Mutations in a minibinder directed at human Mucin-6

The target was human Mucin-6 (MUC6).

Target sequence: GHCSLEGGSFVTTFDARPYRFHGTCTYILLQSPQLPEDGALMAVYDKSGVSHSETSLVAVVYLSRQDKIVISQDEVVTNNGEAKWLPYKTRNITVFRQTSTHLQMATSFGLELVVQLRPIFQAYVTVGPQFRGQTRGLCGNFNGDTTDDFTTSMGIAEGTASLFVDSWRAGNCPAALERETDPCS

Starting binder sequence: DTLRKLARTLYWLAVVLMWEAERAFEAGNFEEAFRLAEEAGELIEYAIKLAEEAIKEGDTDPETEELLKEAEKLAKEVERFIAKVAEEL

The predicted pose of the binder on its target:
């Protein structure tokens, strides 16, 4: 399954359902029982242009009980708050520079993340077949049916991307977002 | 510039950890909520120190000052949350 986070907040789910949203928060991309140690993949979005409605991806976070990996648009990679030189390896995760413009996080548990650093910060999430029907978040539920990919964190299938995306916020649109206007999805 | 970038990364992680701490609190897992919030607090204090050092070393990017203000605001929120959790322990 493939999920992509591209350009001006465009997402394509594991079931190939495309949508766009405008938000300046942290969002849950992927939760699944197939991720060890209560793992979750998250995305951070911030304002990206002169228009108040333009937002873009600024970081991807992999969070578990053991590892808290951040990959930022500024090419900073940390684990548990400490900056790391690449290639960086834990028991189950390797982060390395794939090309001059791309980083890859490879895992032993069927999650792969490729991050494009330039010209635009973008992310590509790949999951193995064991994840089928067992994902939640902005990347959808991976059940082969696009009609319920907008399932909220409460389990309600929505018809619009905005309600779906708002339900997957991981945090109060924090004070970091107040420099413009009251931040929300 | 390097200090600001690291500070920003730590700030984002602290935000995520506070979200996890709030979920743990809502589930009645008060020891886990406390642990996560303390970790978030440590990260945000470090982010504040890095941002302050960046300014001291001559970083004039307005994003650095904005990050410092946001980090200080989050630090106060974390302190309040820790106090709330401690009442449940």
């Amino acid at each position: 399954g493939h999920c992509s986070l591209e350009g001006g907040s465009f997402v394509t789910t594991f079931d190939a359902r495309p949508y766009r949203f405008h938000g300046t928060c942290t969002y849950i991309l992927l939760q699944s029982p197939q991720l060890p140690e209560d793992g979750a993949l998250m995305a951070v979005y911030d304002k990206s242009g002169v228009s108040h409605s333009e937002t873009s991806l600024v970081a991807v976070v992999y969070l578990s009980r053991q590892d808290k990996i951040v990959i930022s648009q500024d090419e900073v990679v940390t684990n548990n708050g400490e900056a790391k030189w690449l290639p960086y390896k834990t028991r189950n995760i390797t982060v390395f520079r794939q090309t001059s413009t791309h980083l890859q996080m490879a895992t032993s548990f069927g999650l792969e993340l490729v991050v494009q650093l330039r010209p635009i910060f973008q992310a590509y999430v790949t999951v193995g077949p064991q994840f089928r029907g067992q994902t939640r978040g902005l990347c959808g539920n991976f059940n082969g049916d696009t009609t319920d990919d907008f399932t909220t964190s409460m389990g309600i299938a929505e018809g619009t991307a905005s309600l779906f995306v708002d339900s997957w916020r991981a945090g109060n649109c924090p004070a970091a977002l107040e420099r413009e206007t009251d931040p929300c999805s | 510039d390097t200090l600001r970038k690291l500070a920003r990364t730590l700030y984002w992680l602290a935000v995520v950890l506070m979200w996890e701490a709030e979920r743990a609190f809502e589930a009645g897992n008060f020891e886990e909520a406390f642990r996560l919030a303390e970790e978030a607090g440590e990260l945000i204090e470090y982010a504040i120190k890095l941002a302050e050092e960046a300014i001291k070393e001559g970083d004039t990017d307005p994003e650095t000052e904005e990050l410092l203000k946001e980090a200080e605001k989050l630090a106060k929120e974390v302190e309040r949350f820790i106090a709330k959790v401690a009442e449940e322990l």

All structures were predicted, and every binding outcome was computed from their interfaces rather than measured.

Trial 1. The starting binder, the first working design, received Thr2 to Arg, Thr9 to Val and Val15 to Ser, all in helix 1. Only Thr9 had held steady contacts, with target Val70, Val76 and Thr78. The binder bearing these mutations was predicted to engage the target about as tightly as the working design, and was not kept. In a shifted pose, Arg2 formed a salt bridge with target Glu75, Val9 lay against target Val70 and Val77, and Ser15 hydrogen-bonded to the backbone of target Asn172. The new polar contacts may only have repaid the cost of shedding water.

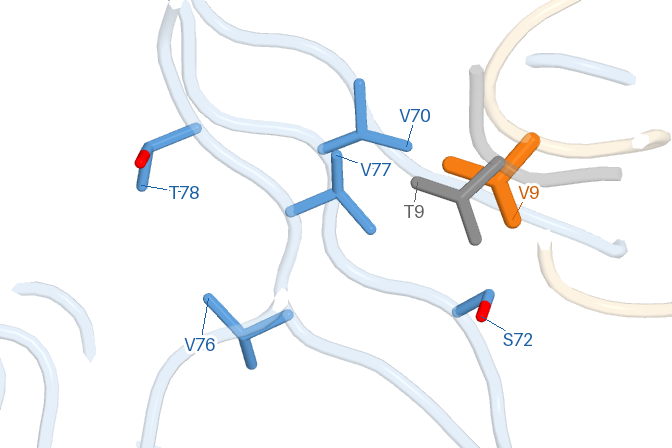
Binder Thr9 to Val, with the old side chain gray, the new one orange, and target Val70, Ser72, Val76, Val77 and Thr78 blue. Each close-up shows one of several predicted models, with close polar atoms joined by dashes; the description keeps to bonds found in a majority of the models.

Trial 2. Binder Leu6 to Phe was combined with Thr9 to Val. Leu6 had grazed target Val76, Thr78 and Ala83, while Thr9 had rested on target Val70, Val76 and Thr78. The variant was a far stronger predicted binder and became the working design. Phe6 settled against target Thr78 and Ala83, and Val9 kept the partners of the threonine. A larger ring and the exchange of a hydroxyl for a methyl could both suit this largely nonpolar patch, but the trial did not separate them.

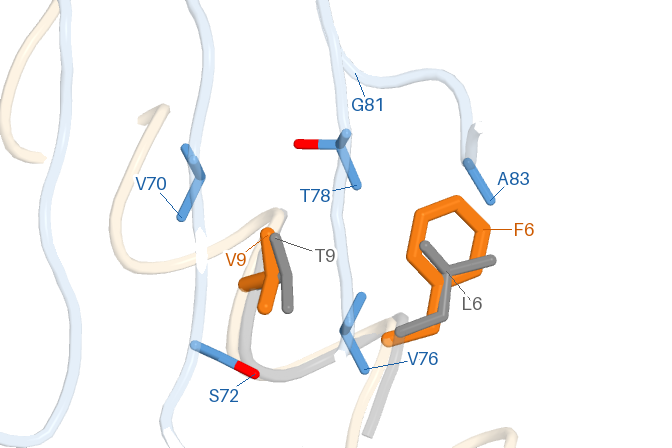
Binder Leu6 to Phe and Thr9 to Val, with target Val70, Val76, Thr78 and Ala83.

Trial 3. The binder mutations were Phe6 to Leu and Val16 to Met, both in helix 1. Phe6 had contacted target Thr78 and Ala83, and Val16 target Met42 and Leu63. The prediction was a large impairment, and the pair was discarded. Leu6 made only glancing contact, whereas Met16 additionally reached target Thr26 and Val61. Binder Leu13 and Glu20 lost target Val70 and Leu63, respectively, so the long methionine may have disturbed neighboring packing, although the missing ring could also have contributed.

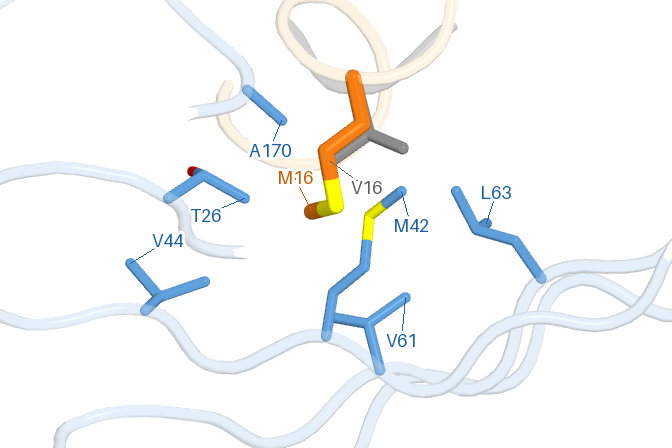
Binder Val16 to Met, with target Thr26, Met42, Val61 and Leu63.

Trial 4. Binder Lys49 to Glu reversed the charge of a helix 2 residue that had no stable target contact. The mutant was computed to engage the target about as tightly as the working design, which was retained. Glu49 also stayed clear of the target, which probably explained why its charge mattered little.

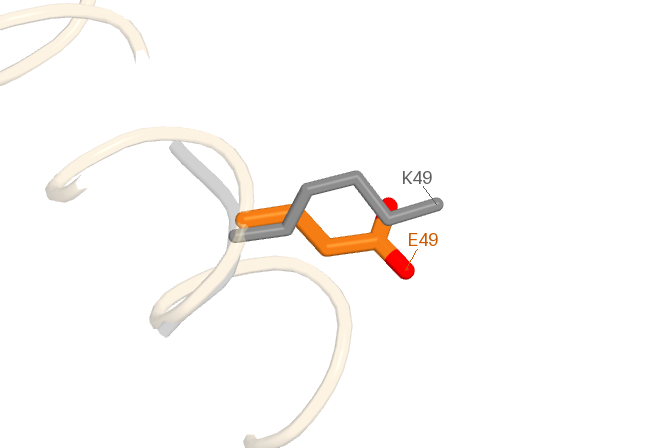
Binder Lys49 to Glu, with no target residue near enough to be drawn.

Trial 5. Binder Phe6 to Leu was paired with Glu77 to Gln in helix 3. Phe6 had lain against target Thr78 and Ala83, and Glu77 had brushed target Asn172. The variant was predicted to be about equally effective and was not adopted. Leu6 only skimmed target Val76 and Thr78, and Gln77 had no lasting partner. Unless Gln77 compensated, the ring was dispensable here, which pointed toward Val9 for the gain in trial 2 and Met16 for the loss in trial 3. In trial 1, the accompanying mutations or shifted pose may have masked a benefit from Val9.

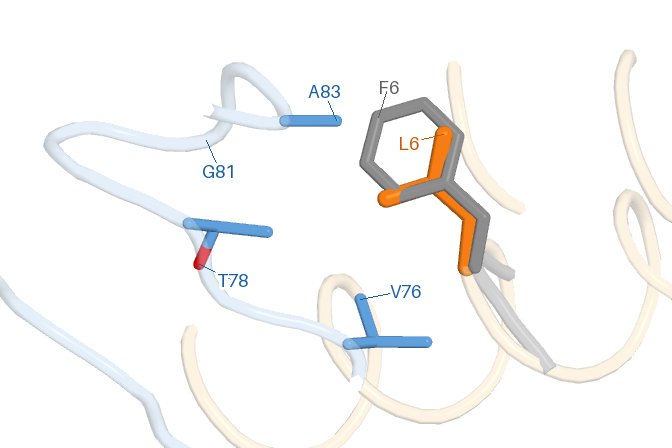
Binder Phe6 to Leu, with target Val76, Thr78, Gly81 and Ala83.

Trial 6. Binder Phe6 to Leu was combined with Leu13 to Phe in helix 1. Phe6 had touched target Thr78 and Ala83, and Leu13 the target strand residues Lys68 and Val70. The computed effect was a large impairment, and the working design stood. Leu6 again made light contact, while Phe13 kept target Lys68 but exchanged Val70 for the target loop residues Asn80 and Gly81. Since Leu6 had been tolerated in trial 5, the likelier cause was a ring fitting poorly at position 13.

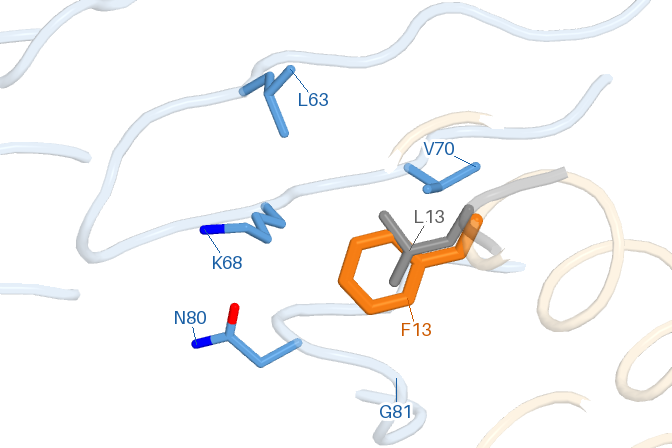
Binder Leu13 to Phe, with target Leu63, Lys68, Val70, Asn80 and Gly81.

Trial 7. Binder Ala24 to Tyr enlarged a helix 1 residue that had no consistent target contact. The binder bearing Tyr24 was predicted to engage the target more tightly and became the working design. The tyrosine only grazed Asp38 in a target loop, and binder Phe6, Leu13 and Trp19 lost some packing. The gain belonged to this mutation, but the contacts did not explain it.

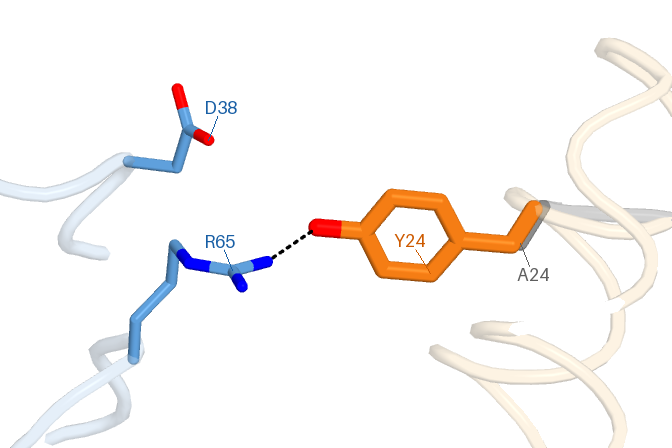
Binder Ala24 to Tyr, with target Asp38 and Arg65.

Trial 8. The binder received Phe6 to Leu, Arg23 to Tyr and Tyr24 to Ala. In the working design, Phe6 rested on target Thr78 and Gly81, Tyr24 brushed target Asp38, and Arg23 had no steady partner. This variant was a weaker predicted binder and was dropped. Leu6 made marginal contact, and neither Tyr23 nor Ala24 engaged the target. A tyrosine one position earlier, pointing elsewhere around helix 1, apparently could not replace the lost rings.

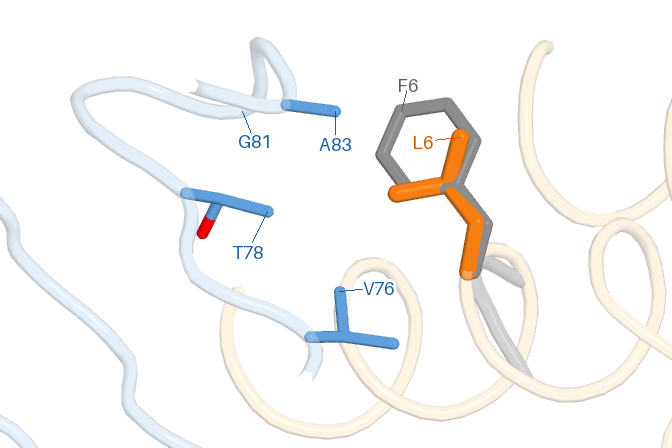
Binder Phe6 to Leu beside target Val76, Thr78, Gly81 and Ala83.

Trial 9. Binder Phe6 to Leu and Tyr24 to Ala were joined by Tyr46 to Phe in helix 2. Phe6 had touched target Thr78 and Gly81, Tyr24 had grazed target Asp38, and Tyr46 had lacked a stable contact. The prediction was an impairment, so none was kept. Leu6 skimmed target Val76 and Thr78, while Ala24 and Phe46 found no partner. The reversions shared with trial 8, particularly the loss of Tyr24, were the simplest explanation.

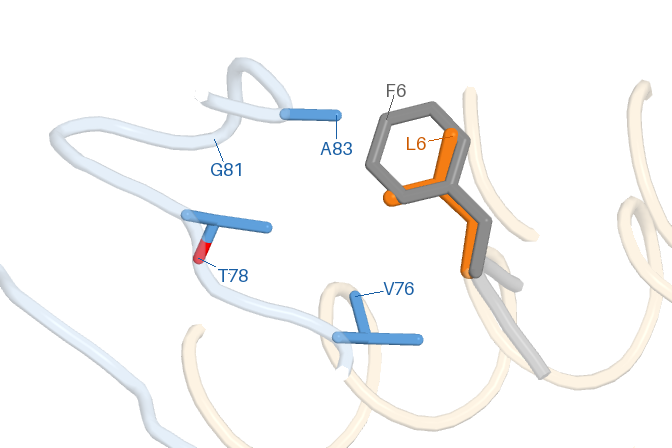
Binder Phe6 to Leu, shown with target Val76, Thr78, Gly81 and Ala83.

Trial 10. The binder mutations were Asp1 to Ser at the N terminus, Arg8 to Lys in helix 1 and Glu70 to Lys in helix 3. None of the old residues contacted the target steadily in the working design. The mutant was expected to engage the target about as tightly, and was set aside. Lys8 formed a salt bridge with target Asp74, while Ser1 and Lys70 remained unengaged. Arginine had made the same bridge in the starting design, so lysine probably offered little new.

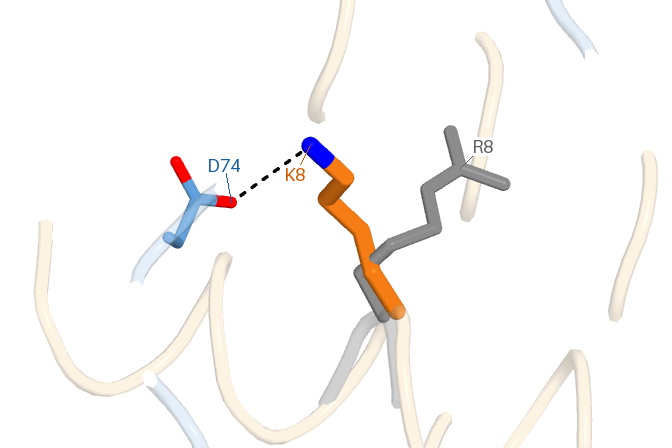
Binder Arg8 to Lys, with target Asp74.

Trial 11. Binder Phe6 to Ile and Tyr24 to Ala were combined with Ala86 to Glu in helix 3. Phe6 had lain on target Thr78 and Gly81, Tyr24 had brushed target Asp38, and Ala86 had held no steady contact. The variant was computed to be a weaker binder and was discarded. Ile6 leaned on target Val76 instead, Ala24 and Glu86 had no partners, and binder Leu13 traded target Lys68 for Val70. Removing Tyr24 could again account for the loss, leaving the effect of Ile6 unresolved.

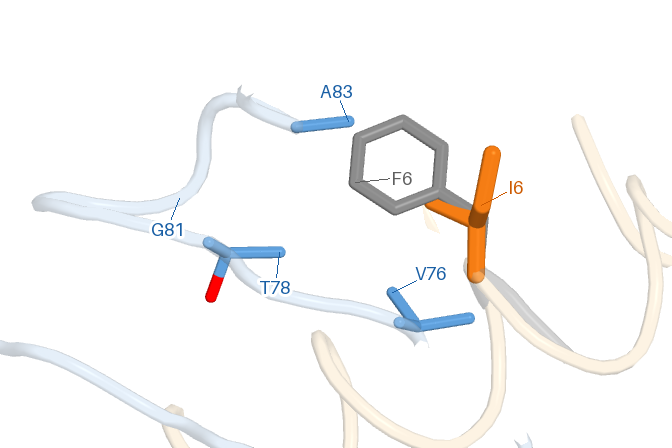
Binder Phe6 to Ile, with target Val76, Thr78, Gly81 and Ala83.

Trial 12. The binder received Phe6 to Leu, Val16 to Ile and Tyr24 to Ala. Val16 had contacted target Met42 and Leu63, and the two rings had the partners given in trial 11. The prediction was little net change, and the working design stayed. Leu6 touched the target lightly and Ala24 made no steady contact, but Ile16 added target Thr26 and Val61. Because the same reversions had accompanied losses in trials 8 and 9, Ile16 probably compensated. Methionine had reached the same residues, suggesting that a compact, branched shape mattered more than reach.

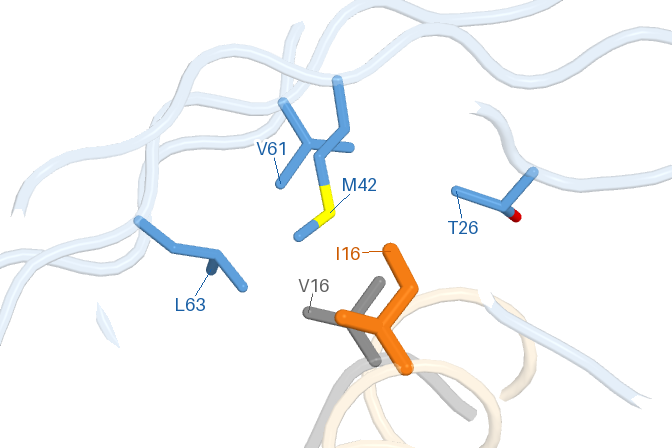
Binder Val16 to Ile, with target Thr26, Met42, Val61 and Leu63.

Trial 13. Binder Asp1 to Ser, Tyr46 to Arg and Glu70 to Lys replaced residues without stable target contacts. The binder bearing them was predicted to engage the target slightly more tightly and became the working design. From helix 2, Arg46 formed a salt bridge with target Glu82 and a hydrogen bond to the backbone of target Gly81, and binder Arg8 regained its bridge to target Asp74. Ser1 and Lys70 had no partners and had brought no evident gain in trial 10, making Arg46, whose charge complemented this loop, the likeliest contributor.

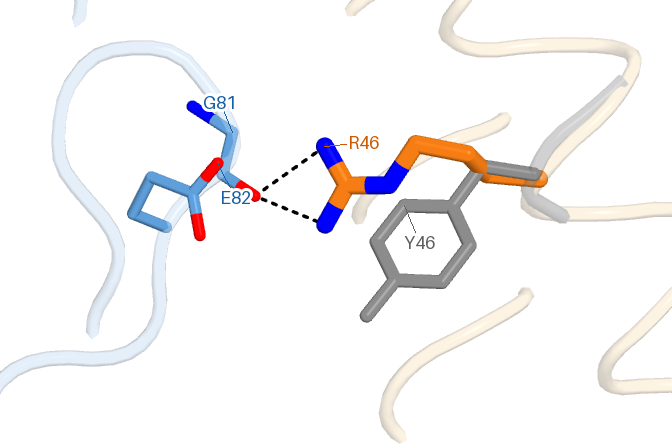
Binder Tyr46 to Arg, with target Gly81 and Glu82.

Trial 14. Binder Leu13 to Tyr altered a residue that had rested on target Lys68, Val70 and Asn80. The variant was a weaker predicted binder and was not kept. Like phenylalanine in trial 6, Tyr13 contacted target Lys68, Asn80 and Gly81 but lost Val70. This single mutation supported the inference that a flat, bulky ring could not reproduce the fit of leucine against the strand.

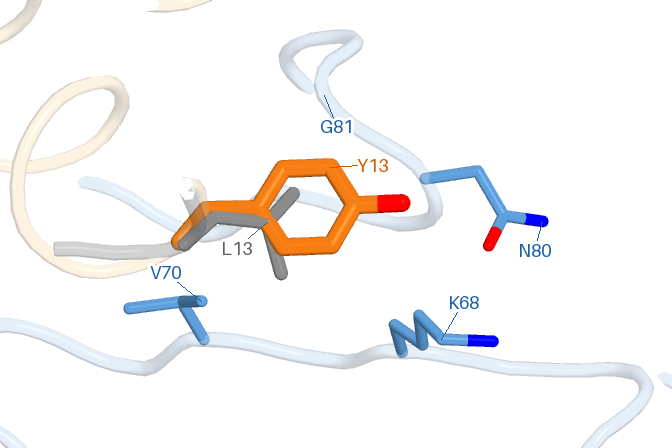
Binder Leu13 to Tyr, with target Lys68, Val70, Asn80 and Gly81.

The best design came from trial 13 and carried Asp1 to Ser, Leu6 to Phe, Thr9 to Val, Ala24 to Tyr, Tyr46 to Arg and Glu70 to Lys. Its interface was modelled with confidence, and its predicted binding was far better than that of the starting design.

Final binder sequence: STLRKFARVLYWLAVVLMWEAERYFEAGNFEEAFRLAEEAGELIERAIKLAEEAIKEGDTDPETEELLKKAEKLAKEVERFIAKVAEEL

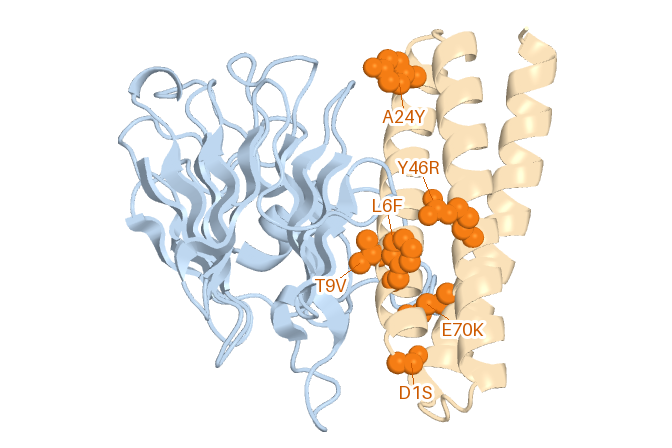
The final complex, with the target pale blue, the binder pale orange and the side chains that differ from the start as orange spheres.

The predictions favored a largely nonpolar face of binder helix 1 laid across the target strands: valine at position 9 against target Val70, Val76 and Thr78, leucine at 13 against target Lys68 and Val70, and valine or isoleucine at 16 against target Met42 and Leu63. Phenylalanine at 6 made fuller contact than leucine, although its separate benefit was not established. Binder Trp12, on target Val44, Val58 and Ala59, and binder Trp19, on target Ile28, Met42, Leu63 and Ala170, also carried the interface but were never varied. At the margins, the predictions favored tyrosine at 24 and, more tentatively, arginine at 46 near target Glu82. They disfavored aromatic rings at 13 and probably methionine at 16, and showed little response to charge changes away from the interface.